A nanobody against a TfoX N-terminal domain-containing protein from Arthrobacter

The starting design is a 113-residue nanobody that sits against a largely helical face of its target, a TfoX N-terminal domain-containing protein from Arthrobacter. All structures and binding outcomes here are computed, and none comes from an experiment.

Target sequence: MQSDPAQETLAQRIRQNLSSHPDVREKNMFGGVAFMVDGHLAVSAGRDGDLLVCVDPAHYQDLLIAGGQPAVMGAGRPMGEGWMNVPMDIIADGEALDWWISVGRTSRGG

Starting nanobody: QVQLVESGGGLVQPGRSLRLSCAASGYDISKDIMAWYRQAPGKQRELVASITGNHARFYADSVKGRFTISRDNGKNTVYLQMNSLKPEDTAVYYCNVFLRDYWGQGTQVTVSS

Structure prediction before any mutation:
Amino acid sequence: MQSDPAQETLAQRIRQNLSSHPDVREKNMFGGVAFMVDGHLAVSAGRDGDLLVCVDPAHYQDLLIAGGQPAVMGAGRPMGEGWMNVPMDIIADGEALDWWISVGRTSRGG
Amino acid sequence: QVQLVESGGGLVQPGRSLRLSCAASGYDISKDIMAWYRQAPGKQRELVASITGNHARFYADSVKGRFTISRDNGKNTVYLQMNSLKPEDTAVYYCNVFLRDYWGQGTQVTVSS
């Protein structure tokens, strides 16, 4: 899948948010552009412009209330409560995107 | 060692305002996501507002437009400005380092005519 505009736009926004951090690597994972921060997957820019966020399962319910959704793979297979999808229309707001990136960076699997 | 101390609660009439403060000691909160939760009698604790180290904010739908979270890292303190208070905002309000297990003891807010 080359250059989905929504995915590339989101990846650029994430890249800009993380631009001052010294240890960020990008990788293709989960059909998206994953951002590894300090050796941990924090967030990924999804193919359709949604944000995939690494989350601590202990806070999953609070994050659902904050607008996150259960993350799924390919044919709708659940990824579990260590992951959350945030719809493009929520993170279109720059403050919301920054908030969710901080969640991903803070979450280290518990 | 780590302490979060909430203050500013009280009894107010509907439509009035209160400002809550959460002072942290033993822990520098400047880079953490800070949050306010509330718990009404017989209900589970719910997330009300949060603010990241770089000042990105989240608000629950029930308080959006009425409450404002802010922080002063120089004072190691987080605030919740609560305007247009309603009876349903009555709860004990807790400060928390979001995604960590550091909680304050809470401050009571009662909105009643």

Numbering runs sequentially along each chain, without an antibody scheme. The binder's CDR2 gathers around target W99 and reaches target E95, D98 and S102, while I33 of CDR1 rests on target S102 and V103. Framework residues Y37 and L47 meet target D62, and CDR3 lies against target H59, L63 and T106. Every swap is in the binder, and each variant is compared with the parent sequence, the best design up to that point.

Q: Binder S50 hydrogen-bonds to target W99, R57 forms a salt bridge and a backbone hydrogen bond with target E95, and L99 touches target H59 and T106. What does S50→Y + R57→N + L99→H do?

A: Predicted binding is far weaker, with no reliable placement on the target. Tyrosine may crowd the tryptophan, and asparagine cannot keep the salt bridge, but the swaps cannot be judged separately.

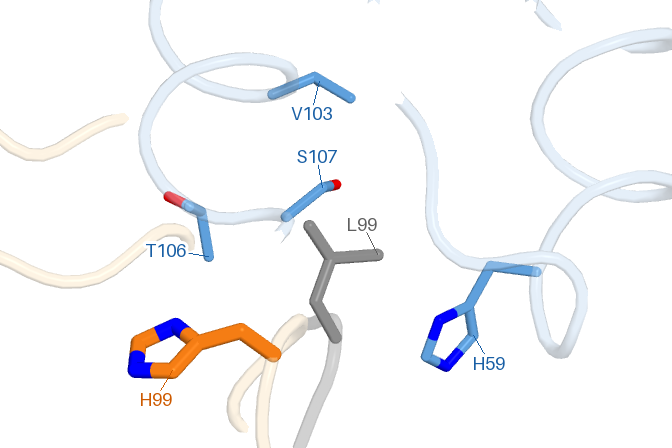
L99→H is overlaid on the parent's pose near target H59, V103 and T106, with the old side chain gray, the new one orange and target residues blue. Here and below, any dashes link polar atoms that lie close in one sampled model; only those that persist from model to model count as bonds in the text.

Q: Binder A56 lies against target D98 and W99, and binder F98 against target L63. How does A56→G + F98→S fare?

A: It is a much poorer predicted binder, and its position is uncertain. Both swaps remove nonpolar surface from the interface, so either could be responsible.

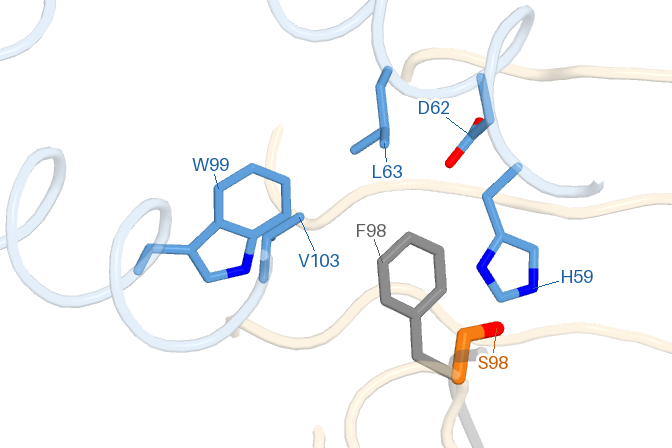
F98→S is shown with target H59, D62, L63, W99 and V103.

Q: Binder I33 rests on target S102 and V103, H55 grazes target E95, and L99 meets target H59 and T106. What about I33→K + H55→Y + L99→K?

A: The combination is expected to reduce affinity greatly, and no convincing complex forms. Putting charged lysines where nonpolar side chains were nestled may be costly, though no swap is tested alone.

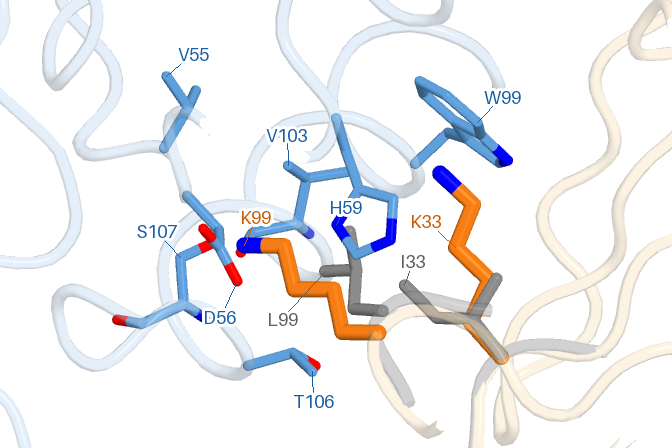
L99→K and I33→K are overlaid on the parent's pose near target H59, W99, V103 and T106.

Q: Binder T52 sits against target W99 and S102, and R57 pairs with target E95. What follows from T52→R + R57→Y?

A: The predicted effect is strongly negative, leaving no dependable binding mode. Arginine may be too long for the space beside the helix, and tyrosine gives up the charge pairing.

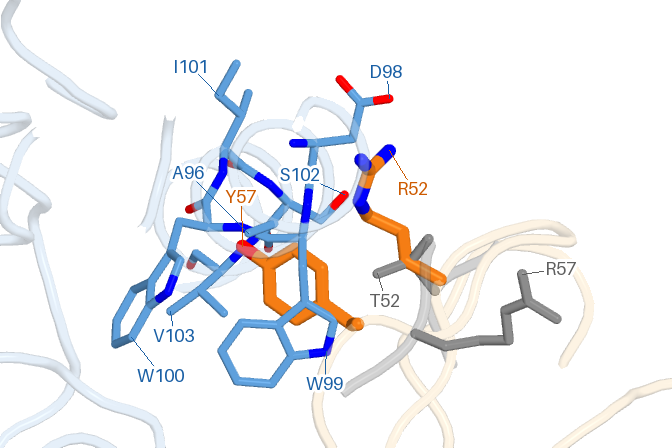
R57→Y and T52→R are overlaid on the parent's pose near target D98, W99 and S102.

Q: Binder A56 touches target W99 and the acidic D98. What happens with A56→K alone?

A: Predicted binding is much weaker, and the nanobody finds no settled position. Although acids lie nearby, the site probably suits a small side chain tucked against the helix and has little room for lysine.

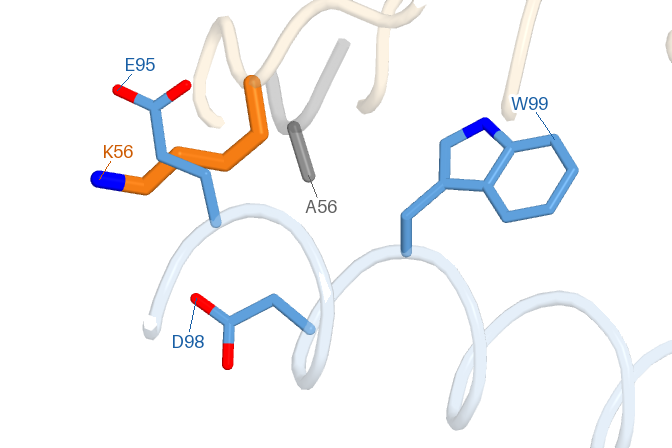
A56→K is shown with target E95, D98 and W99.

Q: Binder T52 contacts target W99 and S102, while F58 lies against target A66 and W99. What does T52→N + F58→Y bring?

A: This variant is a better predicted binder and becomes the parent sequence. N52 hydrogen-bonds to the side chain and backbone of target D98 and to target S102. Binder N54 now bonds to that aspartate too, and Y58 keeps the old ring's contacts. An amide can both donate and accept hydrogen bonds, making this network the likely source of the gain, though the tyrosine may contribute.

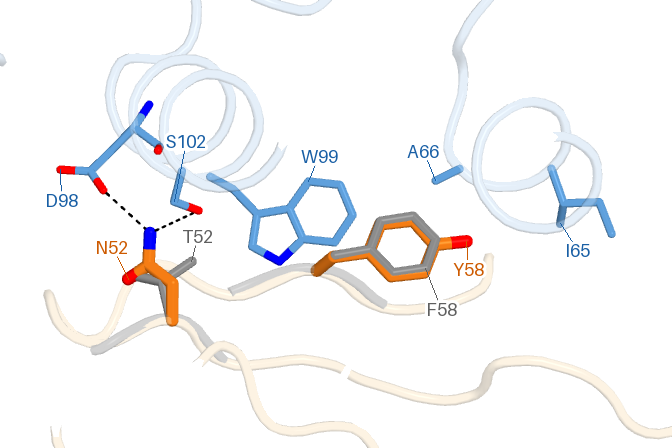
T52→N and F58→Y are shown with target A66, D98, W99 and S102.

Q: Binder D28 and G53 make no lasting contact with the target, while L99 now touches target H59, V103 and T106. How does D28→N + G53→S + L99→D compare?

A: Predicted binding is stronger, and all three swaps are carried forward. N28 and S53 remain out of steady contact. Binder D99 stays against target T106 and makes a backbone hydrogen bond to target R108. Binder F98 leaves target L63 and W99 to rest on target H59, bonding to it through the backbone. This resettling of CDR3 may explain the gain, but no single swap can be credited.

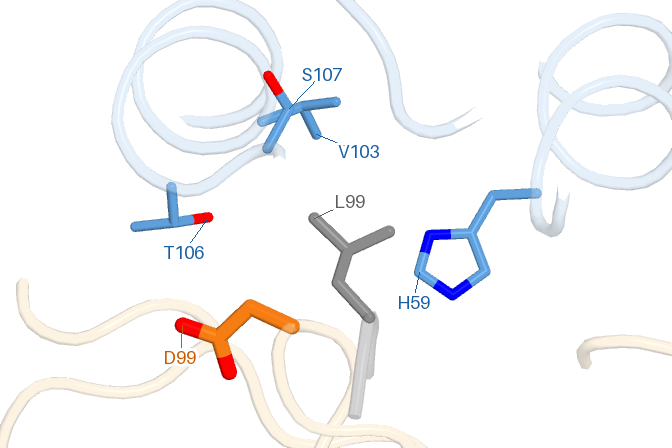
L99→D is shown with target H59, V103, T106 and S107.

Q: Binder S50 bonds to target W99, N52 to target D98 and S102, and F98 to target H59. What is the effect of S50→L + N52→R + F98→I?

A: It is expected to reduce affinity sharply. The nanobody takes a different pose, with L50 on target I65, R52 bonded to the backbone of target A66, and I98 against target D62 and W99. The larger CDR2 side chains probably cannot fit the earlier arrangement, and their new contacts do not appear to compensate.

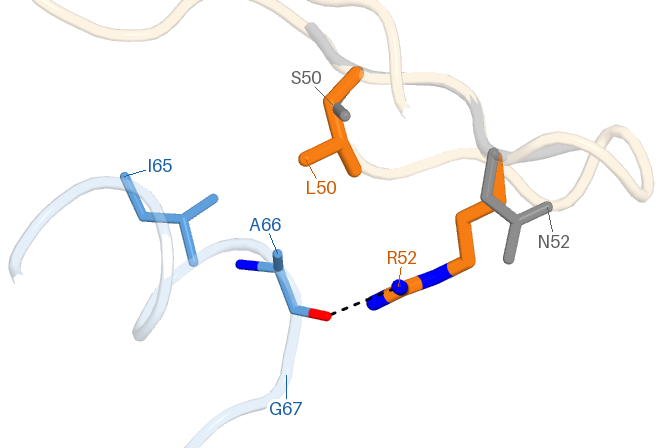
N52→R and S50→L are shown near target I65, A66 and G67, with the parent overlaid on the variant's pose.

Q: The ring of binder Y58 lies against target A66 and W99. What does Y58→K do?

A: The predicted effect is large and negative. K58 still touches both residues and adds a hydrogen bond to the backbone of target A66, while binder F98 regains target L63. The contacts alone do not explain the loss. Perhaps a flexible, charged chain covers this nonpolar patch less well than the ring of phenylalanine or tyrosine.

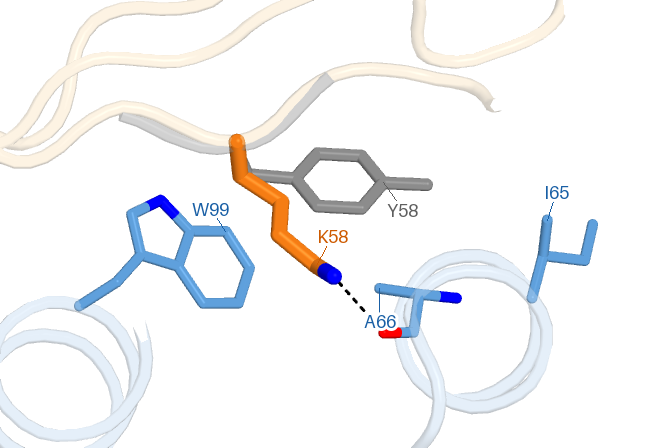
Y58→K is shown with target I65, A66 and W99.

Q: Binder H55 only brushes target E95. What comes of H55→G?

A: The swap is expected to enhance affinity and joins the parent sequence. G55 makes just as marginal a contact, so the interface offers no direct explanation. Glycine allows backbone angles that strain other residues, and it may ease the CDR2 turn.

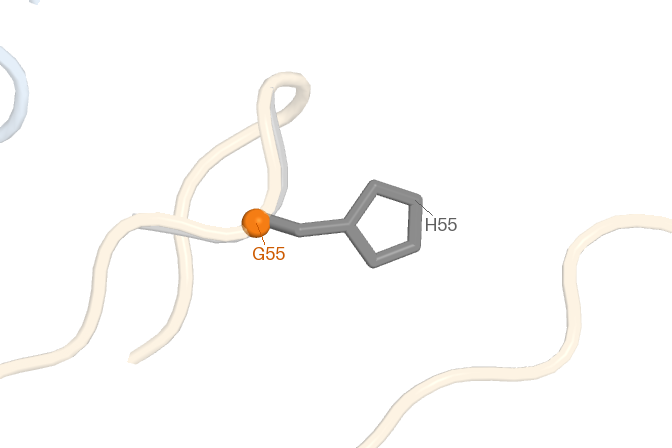
H55→G is shown, with no target residue near enough to draw.

Q: Binder N52 bonds to target D98 and S102, and binder F98 lies against target H59 and V103. How does N52→F + F98→Y fare?

A: It is a far poorer predicted binder, without a trustworthy pose. Phenylalanine adds bulk and cannot make the amide's hydrogen bonds, which seems the likelier cause, although the added hydroxyl at binder position 98 may also matter.

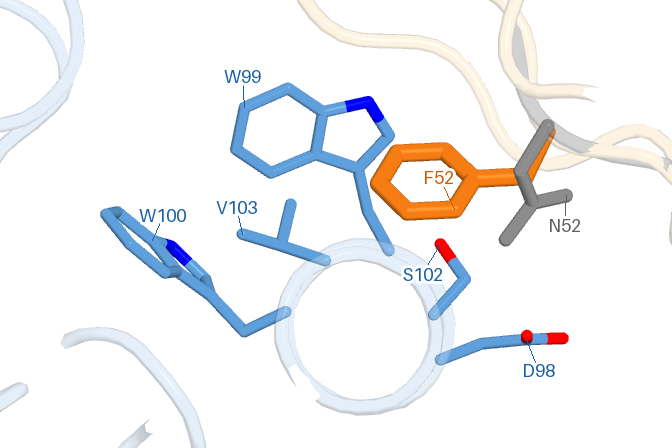
N52→F is overlaid on the parent's pose near target D98, W99, S102 and V103.

Q: Binder I33 contacts target S102 and V103, and S50 bonds to target W99. What happens with I33→L + S50→T?

A: Predicted binding is far weaker. The nanobody moves to another surface, where L33 meets target M29, M36 and L41 and shares a backbone hydrogen bond with target G39, and T50 touches target M29. That such conservative swaps displace it suggests a tight fit at one or both positions.

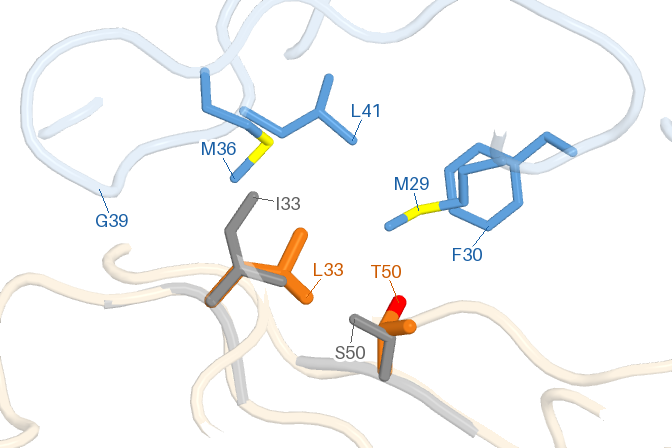
I33→L and S50→T are shown near target M29, M36, G39 and L41, with the parent overlaid on the variant's pose.

Q: Binder D99 now hydrogen-bonds to target T106 and rests against it, close to the like charge of target D56. What does D99→T do?

A: The predicted effect is strongly negative, and no pose is well supported. Removing the nearby repulsion is evidently not enough. The aspartate's shape and hydrogen bonding may hold CDR3 in a way that branched threonine cannot.

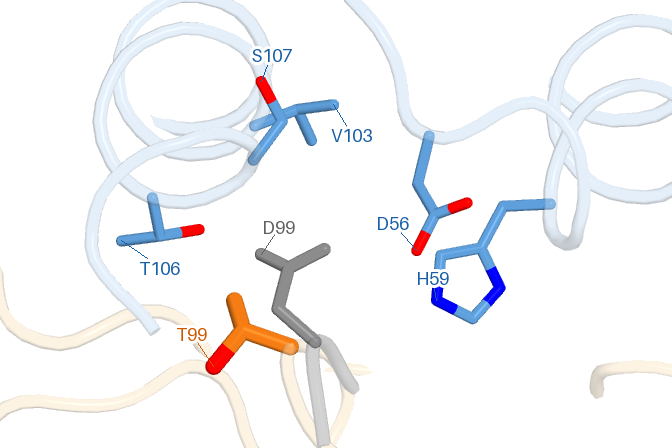
D99→T is overlaid on the parent's pose near target D56, H59 and T106.

Q: Binder S50 both touches target W99 and hydrogen-bonds to it. What about S50→M?

A: This is expected to reduce affinity substantially, and the placement becomes unreliable. Methionine often suits an aromatic neighbour, but here it removes the hydroxyl and probably needs more room than there is.

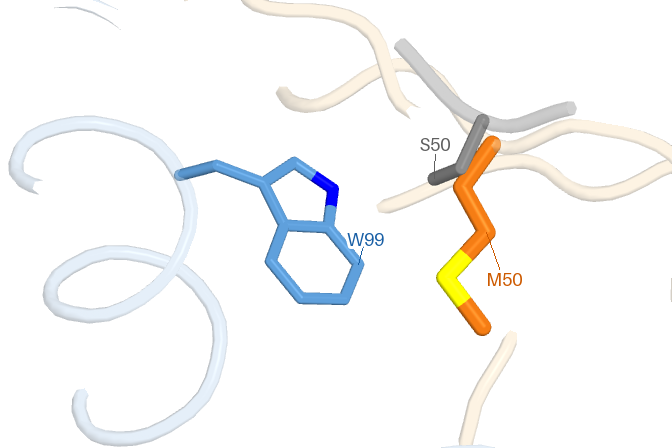
S50→M is shown beside target W99.

Q: Starting again from the serine bonded to target W99, how does S50→T fare alone?

A: It is a much poorer predicted binder, with no clear docking position. Threonine keeps a hydroxyl, so its extra methyl group probably crowds the site or misdirects the bond. A tight space would fit the results with tyrosine, leucine and methionine too. This swap could also account for the loss with I33→L + S50→T, leaving the effect of L33 unknown.

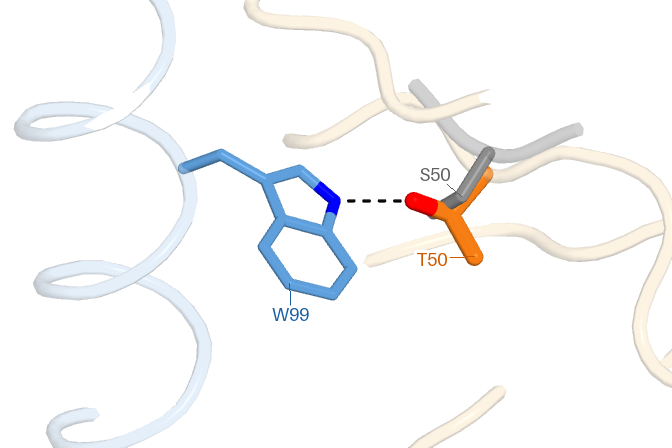
S50→T is shown beside target W99.

Q: Binder S53 has only a glancing contact with target R105. What follows from S53→D?

A: Predicted binding is stronger, and the swap is kept. D53 forms a salt bridge with target R105, probably turning a loose contact at the rim into a useful charge pair.

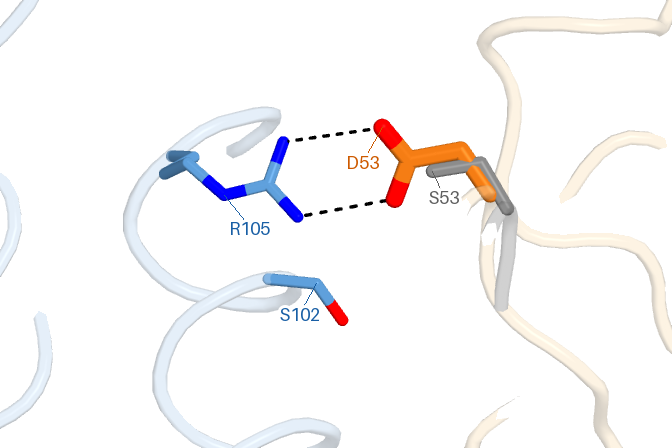
S53→D is shown with target S102 and R105.

This variant is the best overall, a far better predicted binder than the starting design, with a confidently modelled interface. Relative to the start, it carries D28→N + T52→N + G53→D + H55→G + F58→Y + L99→D.

Final nanobody: QVQLVESGGGLVQPGRSLRLSCAASGYNISKDIMAWYRQAPGKQRELVASINDNGARYYADSVKGRFTISRDNGKNTVYLQMNSLKPEDTAVYYCNVFDRDYWGQGTQVTVSS

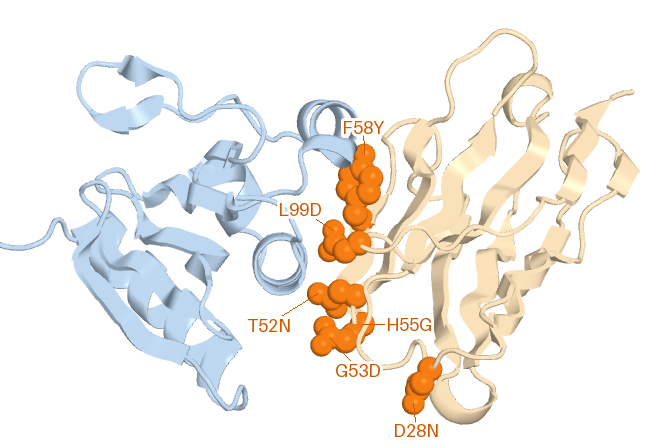
The whole final complex is shown with the target pale blue, the binder pale orange and the side chains that differ from the start as orange spheres.

The predictions favor a binder that fits closely around target W99, with serine at binder position 50, small alanine at 56 and an aromatic ring at 58. Along the same helix they favor polar partners: binder N52 for target D98 and S102, N54 for target D98, and D53 for target R105. Glycine is preferred to histidine at binder position 55. In CDR3, binder D99 suits target T106, even though it lies near target D56 and binder R100 lies near the like-charged target R108.

Binder I33 against target V103, R57 paired with target E95 and F98 on target H59 seem worth keeping, though they are only ever changed alongside other residues. The framework contacts of Y37 and L47 with target D62 persist but are untested. The predictions argue against anything larger than serine at binder position 50, lysine at 56 or 58, threonine at 99 and, less certainly, bulky side chains at 52.